Student: The target is the acetyl-CoA carboxylase biotin carboxyl carrier protein subunit from Robertkochia marina, possibly just one domain of it, and the binder is a nanobody; both chains are numbered sequentially as shown.
Target sequence: MPERYRARVNDKHEFSLSEDDLKGLDIVKTDDDTYHIIYNNQSVFLRVIKSDSSSGVYQMEMDGALFDITLEKPLDLFIKEMGFSVGKGALVDRVTAPMPGLLLDVYVEEGQEVEKDEPLLVLEAMKMENVILSPRKGVISGIMQEKGQTVDKGTELISFE
Starting nanobody: QVQLQESGGGLVQAGGSLRLTCALSERVSNINPMGWFRQPPGKEREFVASLNWIIGRTHYTDSVKGRFTISRDNAENTLYLQMNSLKTEDTAVYYCAAYIRDEDDPNVLNLYWGQGTQVTVSS

Structure prediction before any mutation:
């Protein structure tokens, strides 16, 4: 599946994007901070005023209007849903691998109720055993990997109802 | 910024014992697991032992099993390596390592290393 990104513009409009949405985009950099885009047979000039790729926060100008943009990568989106940078009442739906490793143990089953900080599984990295704890109270809806599998950072391990 | 500090290294005769200590520069509640690695002269850094106290499991490389014991003091987040029956091949710089989970993002784990302490085993 292509990775999905989420862009929020002016804290109001959200867009789900993938790398496929970028293919065929007619865009040329015309200056250090300015881009010329042809979209639907219209010329659009975009100026990047602020760019912080580590936080995914940008500010851009187009036609004299300012746009505040938050870009969330697939892993960032999952982490944010778990970590709650804004509304701490939002439920975490998934647990992903925090680093590459070998799945040594899985302590839970589908349908099991768990508490926050309850051990879910053990991921070995650098010969050290990392116990992955539940980020919330909830019911396990899916276990996406099996004992003995190697996983990459960001691989989905557990989902909640 | 958390720093790991090893101590207890030194010169010891074969058959002797040393106890290494790894202390944190500040209290950290989300540290687990911790372990010891070593770099023998002219070789790459290699795993020695690890401890995960949530599940109570330890792991040792085969060459030290039965001779080395990893342990910790929960109150001070201090990790120990008791090294008995030392051999010349145990000569190395010993490093403490720890995974620390980010307080704001539970899916972020960072690996920290100490500066190392020299252990030299003479015949």
């Amino acid at each position: 599946m292509p990775e999905r990104y989420r862009a929020r513009v002016n804290d109001k409009h959200e867009f789900s994007l993938s790398e496929d949405d970028l293919k065929g985009l007619d865009i040329v950099k015309t200056d250090d901070d300015t881009y010329h885009i042809i979209y639907n047979n219209q010329s659009v000039f975009l100026r990047v005023i602020k760019s912080d790729s580590s936080s995914g926060v940008y500010q851009m100008e187009m036609d004299g209007a300012l746009f505040d943009i938050t870009l969330e990568k697939p892993l960032d989106l999952f982490i944010k849903e778990m970590g709650f940078s804004v509304g701490k009442g939002a439920l975490v739906d998934r647990v992903t691998a925090p680093m590459p490793g070998l799945l040594l143990d899985v302590y839970v089953e589908e349908g099991q109720e768990v508490e926050k900080d309850e051990p879910l599984l053990v991921l070995e990295a650098m010969k050290m055993e990392n116990v992955i704890l539940s980020p919330r109270k909830g019911v396990i809806s899916g276990i996406m990997q099996e004992k003995g599998q190697t996983v990459d950072k960001g691989t989905e391990l557990i989902s909640f109802e | 910024q958390v720093q790991l500090q090893e101590s207890g290294g030194g010169l010891v005769q074969a058959g002797g014992s040393l106890r290494l200590t790894c202390a944190l520069s500040e209290r950290v509640s989300n540290i687990n697991p911790m372990g010891w690695f070593r770099q023998p002269p002219g070789k790459e850094r290699e795993f020695v032992a690890s401890l995960n106290w949530i599940i109570g499991r330890t792991h040792y490389t085969d060459s030290v099993k039965g001779r080395f014991t990893i342990s910790r003091d929960n109150a001070e987040n201090t990790l120990y390596l008791q090294m008995n029956s030392l051999k010349t091949e145990d000569t190395a710089v010993y490093y403490c390592a720890a995974y620390i989970r980010d307080e704001d993002d539970p899916n972020v784990l960072n690996l920290y290393w100490g500066q190392g302490t020299q252990v030299t085993v003479s015949s």

Tutor: Every structure and outcome here is computed, not measured: a better or worse result reflects how a structure prediction model scores each variant's interface.

Student: The first round puts P33R into the starting design, our first baseline. Pro33 is in CDR1 and packs on the target's Met128, Glu129 and Asn130. What happens?

Tutor: P33R is predicted to bind far worse, so the baseline stays as it was. The model no longer places the nanobody with any confidence, so there are no new contacts to interpret. Arginine is much larger than proline and charged, and probably doesn't fit where a compact, uncharged residue sat.

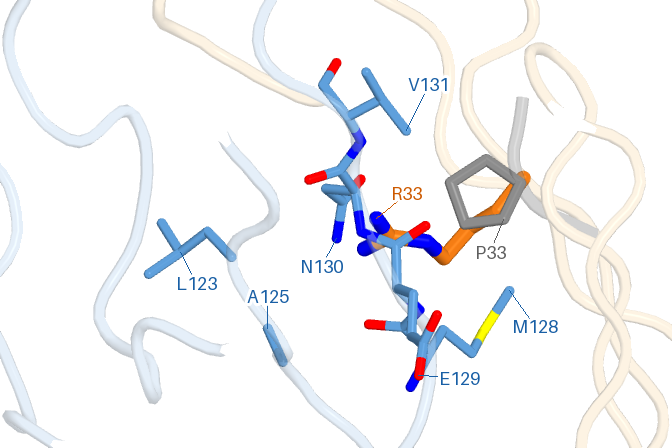
Close-up of P33R laid onto the earlier design's pose, with the old side chain in gray, the new one in orange and target residues including Met128, Glu129 and Asn130 in blue. Here and below, any dashes link polar atoms that lie close in one sampled model; only those that persist from model to model count as bonds in the text.

Student: Next is G35Q, also in CDR1. Gly35 has only a marginal contact with the target's Met128. Does a longer, polar side chain help?

Tutor: It is predicted to be very harmful, and it is not kept. Again the model finds no placement it trusts. Glycine has no side chain, so the likely problem is bulk in a spot with little room.

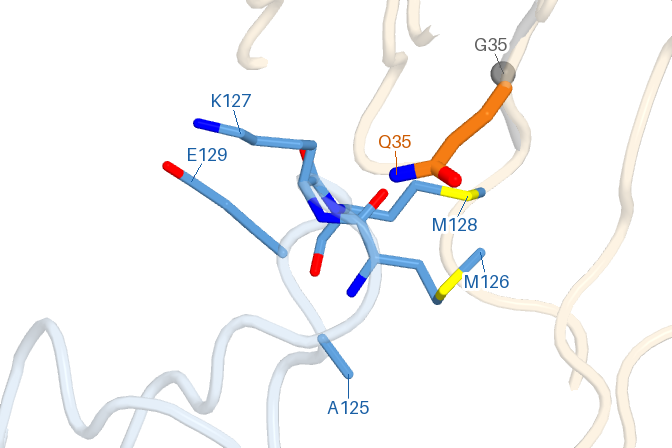
Close-up of G35Q laid onto the earlier design's pose, with the target's Met126, Lys127 and Met128 among the residues drawn.

Student: Then the same position with a greasy residue, G35L. The target's methionines are close by, so could leucine do what glutamine didn't?

Tutor: No, G35L also strongly underperforms in silico, and the baseline is unchanged. The binding pose is lost here too. One polar and one nonpolar side chain fail alike, which suggests that size matters more than polarity at this position.

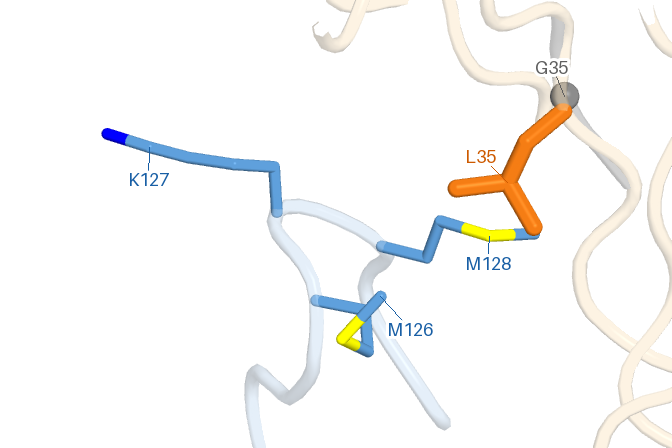
Close-up of G35L laid onto the earlier design's pose, with the target's Met126, Lys127 and Met128.

Student: Now R57K, in CDR2. Arg57 forms salt bridges with two target acids, Asp105 and Glu129. Lysine keeps the positive charge. Is that enough?

Tutor: Not according to the model: R57K is predicted to bind more weakly, and Arg57 stays. Lys57 has only a slight contact with Glu129 and none with Asp105. Nearby, the binder's Ile54 gains packing on Val131, and His59 packs on and hydrogen-bonds to Glu129, but this doesn't make up the loss. Arginine's larger charged group is probably better able to serve two acids at once.

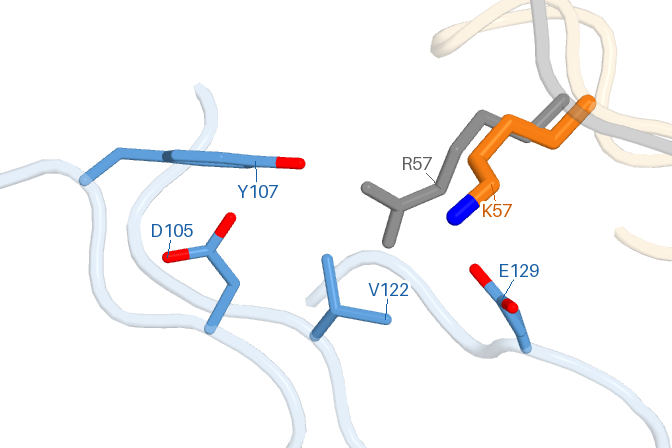
Close-up of R57K, with the target's Asp105 and Glu129 among the residues drawn.

Student: The next mutation is I55L, in CDR2. Ile55 packs on the target's Tyr107 and Val131. The two side chains are isomers, so does anything change?

Tutor: Yes, I55L is predicted to bind better and becomes the new baseline. Leu55 keeps Tyr107 and Val131 and adds Val122 and Glu129. Ile54 and His59 make the same extra contacts as in the R57K round, which lost, so those alone don't guarantee a gain. Leucine branches farther along its side chain, which may let it reach more of this largely nonpolar patch.

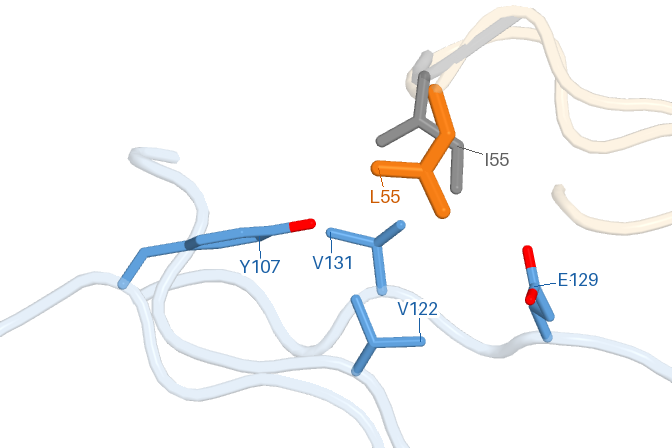
Close-up of I55L, with the target's Tyr107, Val122, Glu129 and Val131.

Student: This round pairs two CDR3 mutations, E103V and L109F. Glu103 has no steady contact with the target, while Leu109 packs on Pro98, Met99 and Asn130. What does the pair do?

Tutor: It is predicted to be harmless, with binding about the same, so the baseline is retained. Val103 still touches nothing steadily. Phe109 keeps all of Leu109's contacts and adds Ile132, yet the extra contact brings no visible benefit. Both residues are large and nonpolar, which probably makes them interchangeable here.

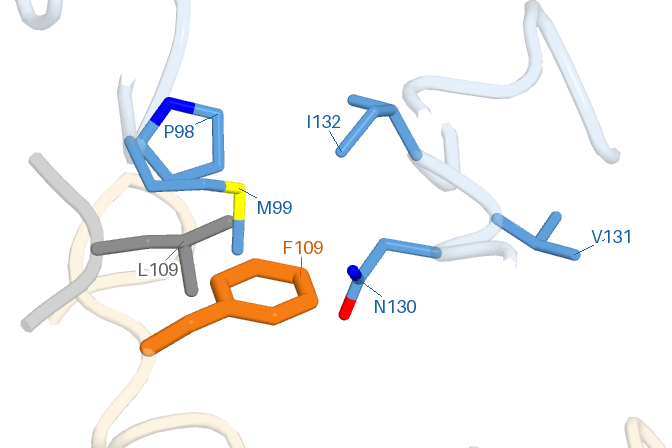
Close-up of L109F, with the target's Pro98, Met99, Asn130 and Ile132 among the residues drawn.

Student: Back to CDR1 with N32F and G35P together. Asn32 grazes the target's Asn130 and Val131, and Gly35 grazes Met128. How does this pair fare?

Tutor: It is predicted to destabilize the complex severely, and neither mutation is carried forward. The model can't settle on a binding pose. The pair can't tell us which change is to blame, though proline is now the third replacement for Gly35 to appear in a failed design.

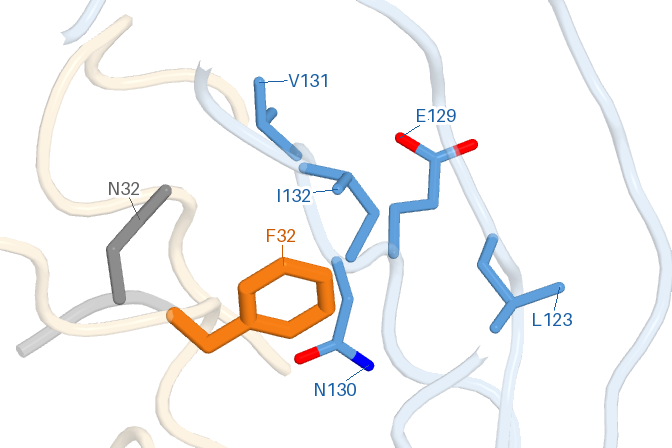
Close-up of N32F laid onto the earlier design's pose, with the target's Asn130 and Val131 among the residues drawn.

Student: D105N removes a negative charge from CDR3. The binder's own Asp105 has no steady contact with the target. Does the charge matter?

Tutor: Not at this stage: D105N is predicted to bind about equally well, and the baseline keeps Asp105. Asn105 has no steady contact either, which fits the flat result.

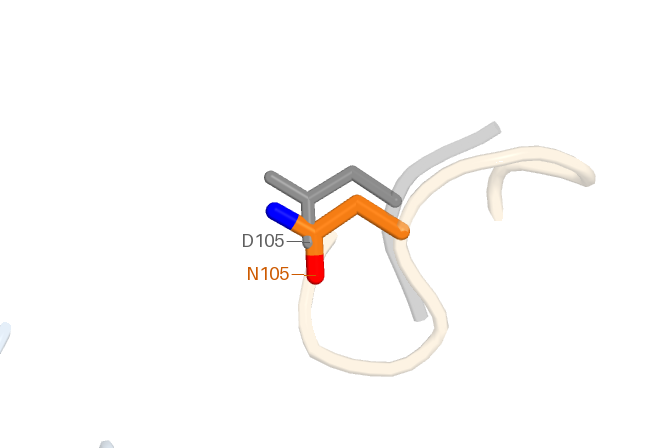
Close-up of D105N in the binder, where no target residue is near enough to be drawn.

Student: Y99S is next, in CDR3. Tyr99 packs on the target's Met99, Met128 and Asn130. What if that ring is replaced by a small polar group?

Tutor: The mutant is predicted to bind worse, so Tyr99 remains. Ser99 makes a hydrogen bond to Asn130 but loses the packing on both methionines, and the binder's Phe37 also lets go of Met126. A small polar side chain probably can't replace the nonpolar surface of an aromatic ring.

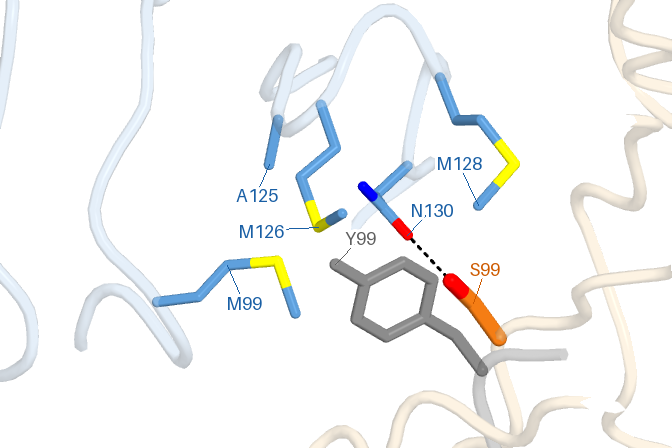
Close-up of Y99S, with the target's Met99, Met126, Met128 and Asn130 among the residues drawn.

Student: Two CDR2 mutations come together now, S50F and N52Y. Ser50 packs on Met128, and the side chain of Asn52 hydrogen-bonds to the backbone of Glu129. Would two aromatic rings grip better?

Tutor: The model says the opposite: the double mutant is predicted to bind far more weakly, and the baseline stands. No reliable pose remains. Two small polar residues became large ones at once, so crowding is a fair guess, but the round can't say which ring does the damage.

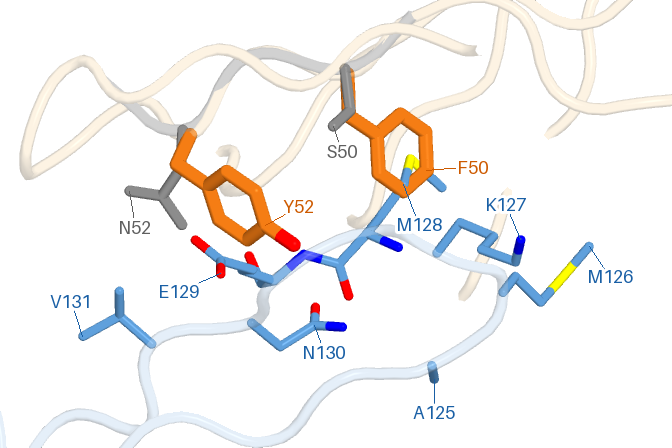
Close-up of S50F and N52Y laid onto the earlier design's pose, with the target's Lys127, Met128 and Glu129 among the residues drawn.

Student: Another pair: R57F in CDR2 and L111V in CDR3. Arg57 bridges Asp105 and Glu129, and Leu111 packs on Met126. What is the result?

Tutor: The pair is predicted to be very harmful, and both original residues stay. Confidence in the pose disappears. Phenylalanine has no charge to offer the two acids, a plausible cause given that even lysine fell short at 57, but the share due to L111V is unknown.

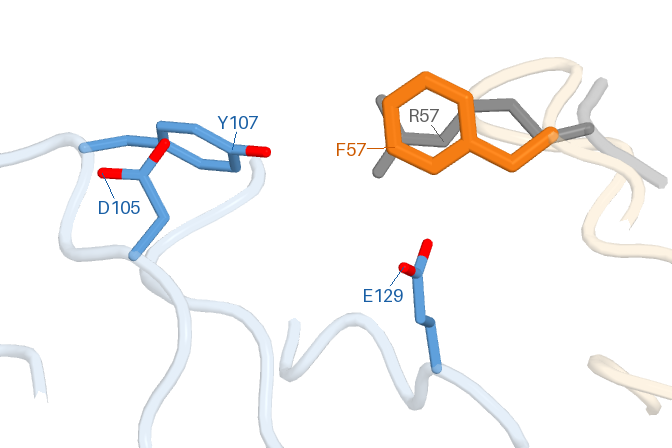
Close-up of R57F, with the target's Asp105, Tyr107 and Glu129.

Student: D104Y and N107L also arrive as a pair, both in CDR3. Asp104 just brushes Gly87, while Asn107 packs on Val95 and its side chain hydrogen-bonds to the backbone of Arg94 and Thr96. Is it wise to give those bonds up?

Tutor: In the prediction, yes: the pair outperforms the baseline in silico, and both mutations are carried forward. The pose shifts, Tyr104 packs on Glu81, and Leu107 keeps Val95 and adds Pro135. A nonpolar leucine plausibly suits that valine and proline, but the two mutations were never separated, so the credit is shared.

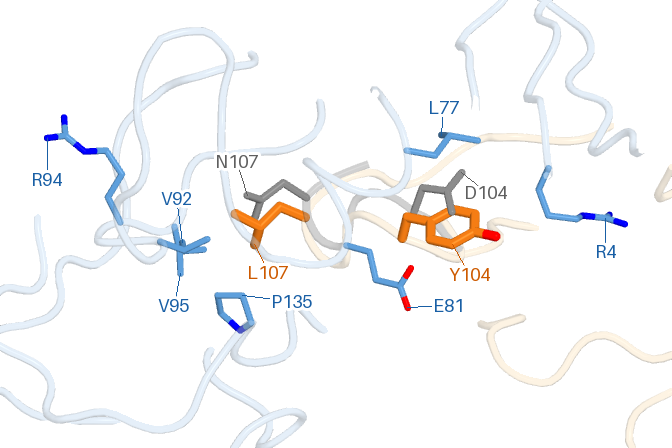
Close-up of D104Y and N107L, with the target's Glu81, Val95 and Pro135 among the residues drawn.

Student: We return to position 33 with P33A. In the current baseline, Pro33 still packs on Met128, Glu129 and Asn130. Alanine offers less surface, so what does the model make of it?

Tutor: P33A is predicted to bind more tightly and joins the baseline. Ala33 itself only skims those three residues, and Leu55 loses Val122 and Glu129. In return the pose shifts: Asn32 now packs on Asn130 and its side chain hydrogen-bonds to the backbone of Val131, while Ile54 packs on Leu133. A smaller residue at 33 may let its neighbors settle closer.

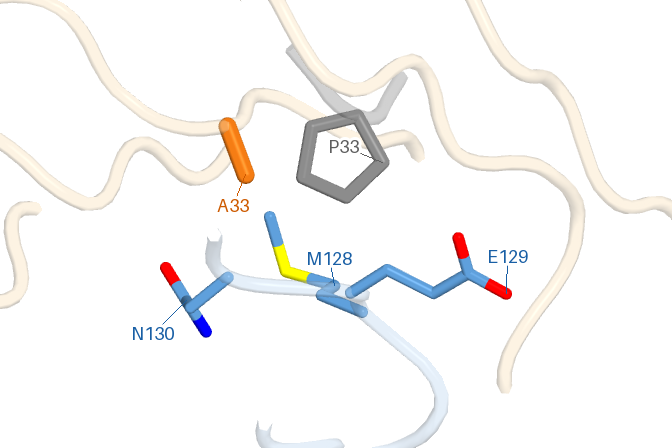
Close-up of P33A, with the target's Met128, Glu129 and Asn130.

Student: Two CDR2 changes follow, S50G and L55Y. Ser50 packs on Met128, with its side chain hydrogen-bonded to the backbone of Lys127, and Leu55 packs on Val131. Does the pair improve matters?

Tutor: No, it is predicted to bind worse, and the baseline keeps Ser50 and Leu55. Tyr55 actually touches more, adding Tyr107 and Pro119 to Val131. But Gly50 has no steady contact, and as the pose shifts, Ile54 loses Leu133. Glycine has no side chain to replace serine's hydrogen bond, which may contribute, though the two effects can't be separated.

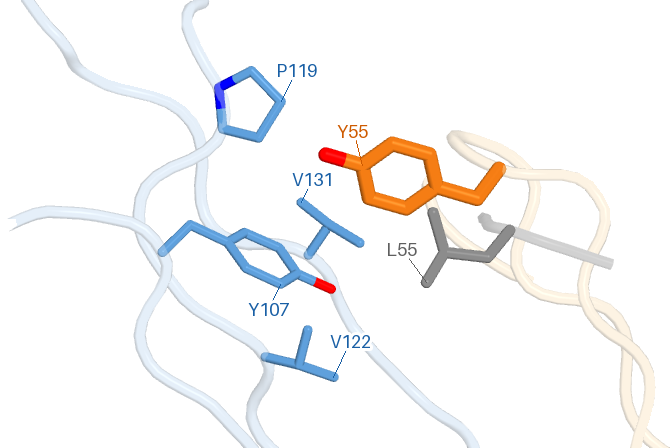
Close-up of L55Y, with the target's Tyr107, Pro119 and Val131 among the residues drawn.

Student: I54A trims a single CDR2 side chain. Ile54 packs on Val131 and Leu133. How much does it matter?

Tutor: A great deal: I54A is predicted to bind far worse, so Ile54 stays. Ala54 still packs on Val131 but loses Leu133. Less nonpolar surface is the likely reason, though one lost contact hardly explains so large a drop.

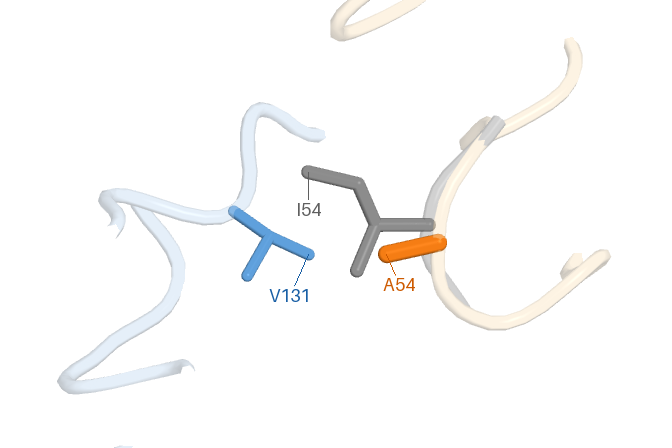
Close-up of I54A, with the target's Val131.

Student: And Y104F with L111I, both in CDR3? Tyr104 now packs on Lys80, and Leu111 on Met126.

Tutor: Their predicted effect is neutral, so the baseline doesn't change. Phe104 moves to a different patch, from Arg4 to Arg6 plus Lys73 and Pro74, and the binder's Asp102 gains a salt bridge with Arg6. Meanwhile Ser50 loses its hydrogen bond to Lys127 and Tyr99 its packing on Met126. Ile111 still packs on Met126. These gains and losses may roughly cancel.

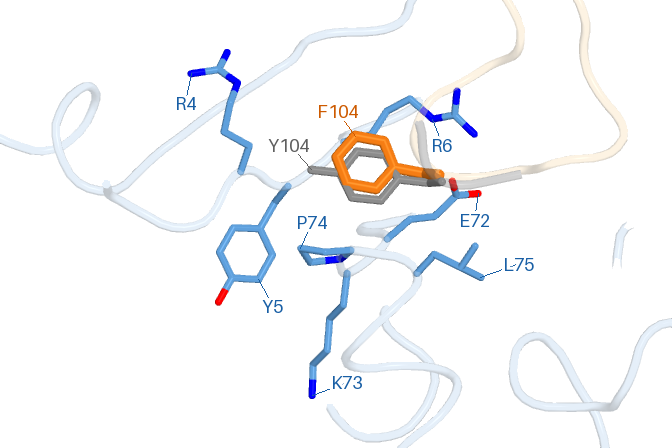
Close-up of Y104F, with the target's Arg4, Tyr5, Arg6, Lys73 and Pro74 among the residues drawn.

Student: So which design finishes as the overall best?

Tutor: The one carrying I55L, D104Y, N107L and P33A, which is predicted to bind far better than the start.
Final nanobody: QVQLQESGGGLVQAGGSLRLTCALSERVSNINAMGWFRQPPGKEREFVASLNWILGRTHYTDSVKGRFTISRDNAENTLYLQMNSLKTEDTAVYYCAAYIRDEYDPLVLNLYWGQGTQVTVSS

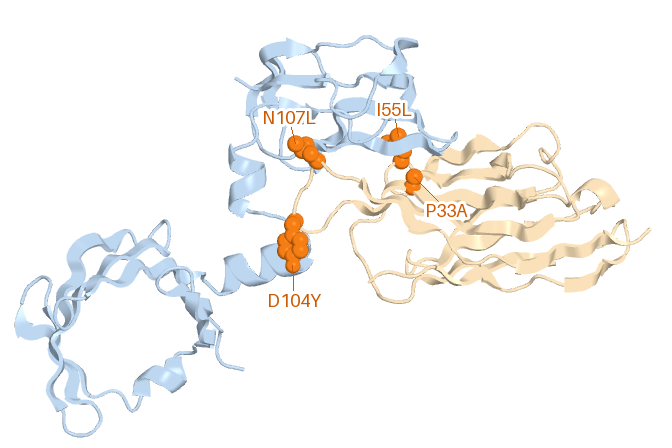
The whole final complex, with the target in pale blue, the binder in pale orange and the side chains that differ from the start as orange spheres.

Student: What does this target want from a binder?

Tutor: The predictions favor a nonpolar surface with a few well-placed polar and charged groups. In CDR2, keep isoleucine at 54 for Val131 and Leu133, and leucine at 55 for Val131. Keep arginine at 57 for Asp105 and Glu129, since lysine is predicted to be weaker.

In CDR3, Tyr99 covers the methionines around Met126 and Met128, and serine is a poor substitute. Position 109 seems to accept leucine or phenylalanine, and 111 leucine or isoleucine, although each was tested alongside another change. Leucine at 107 and tyrosine at 104 are favored as a pair. Asp105 looked dispensable earlier, but it forms a salt bridge with Lys88 in the final model, so that result may no longer hold.

Student: And what should a designer avoid?

Tutor: Avoid bulk in the tight spots. Position 35 favors glycine: glutamine and leucine each failed alone, and proline failed beside N32F. At 33, small alanine beats proline, while arginine is strongly disfavored. Keep Ser50 and Asn52, whose side chains hydrogen-bond to the target's backbone; large aromatics there failed together, so the blame for each is uncertain. And don't simply count contacts: several variants gained some and were still predicted to bind no better, or worse.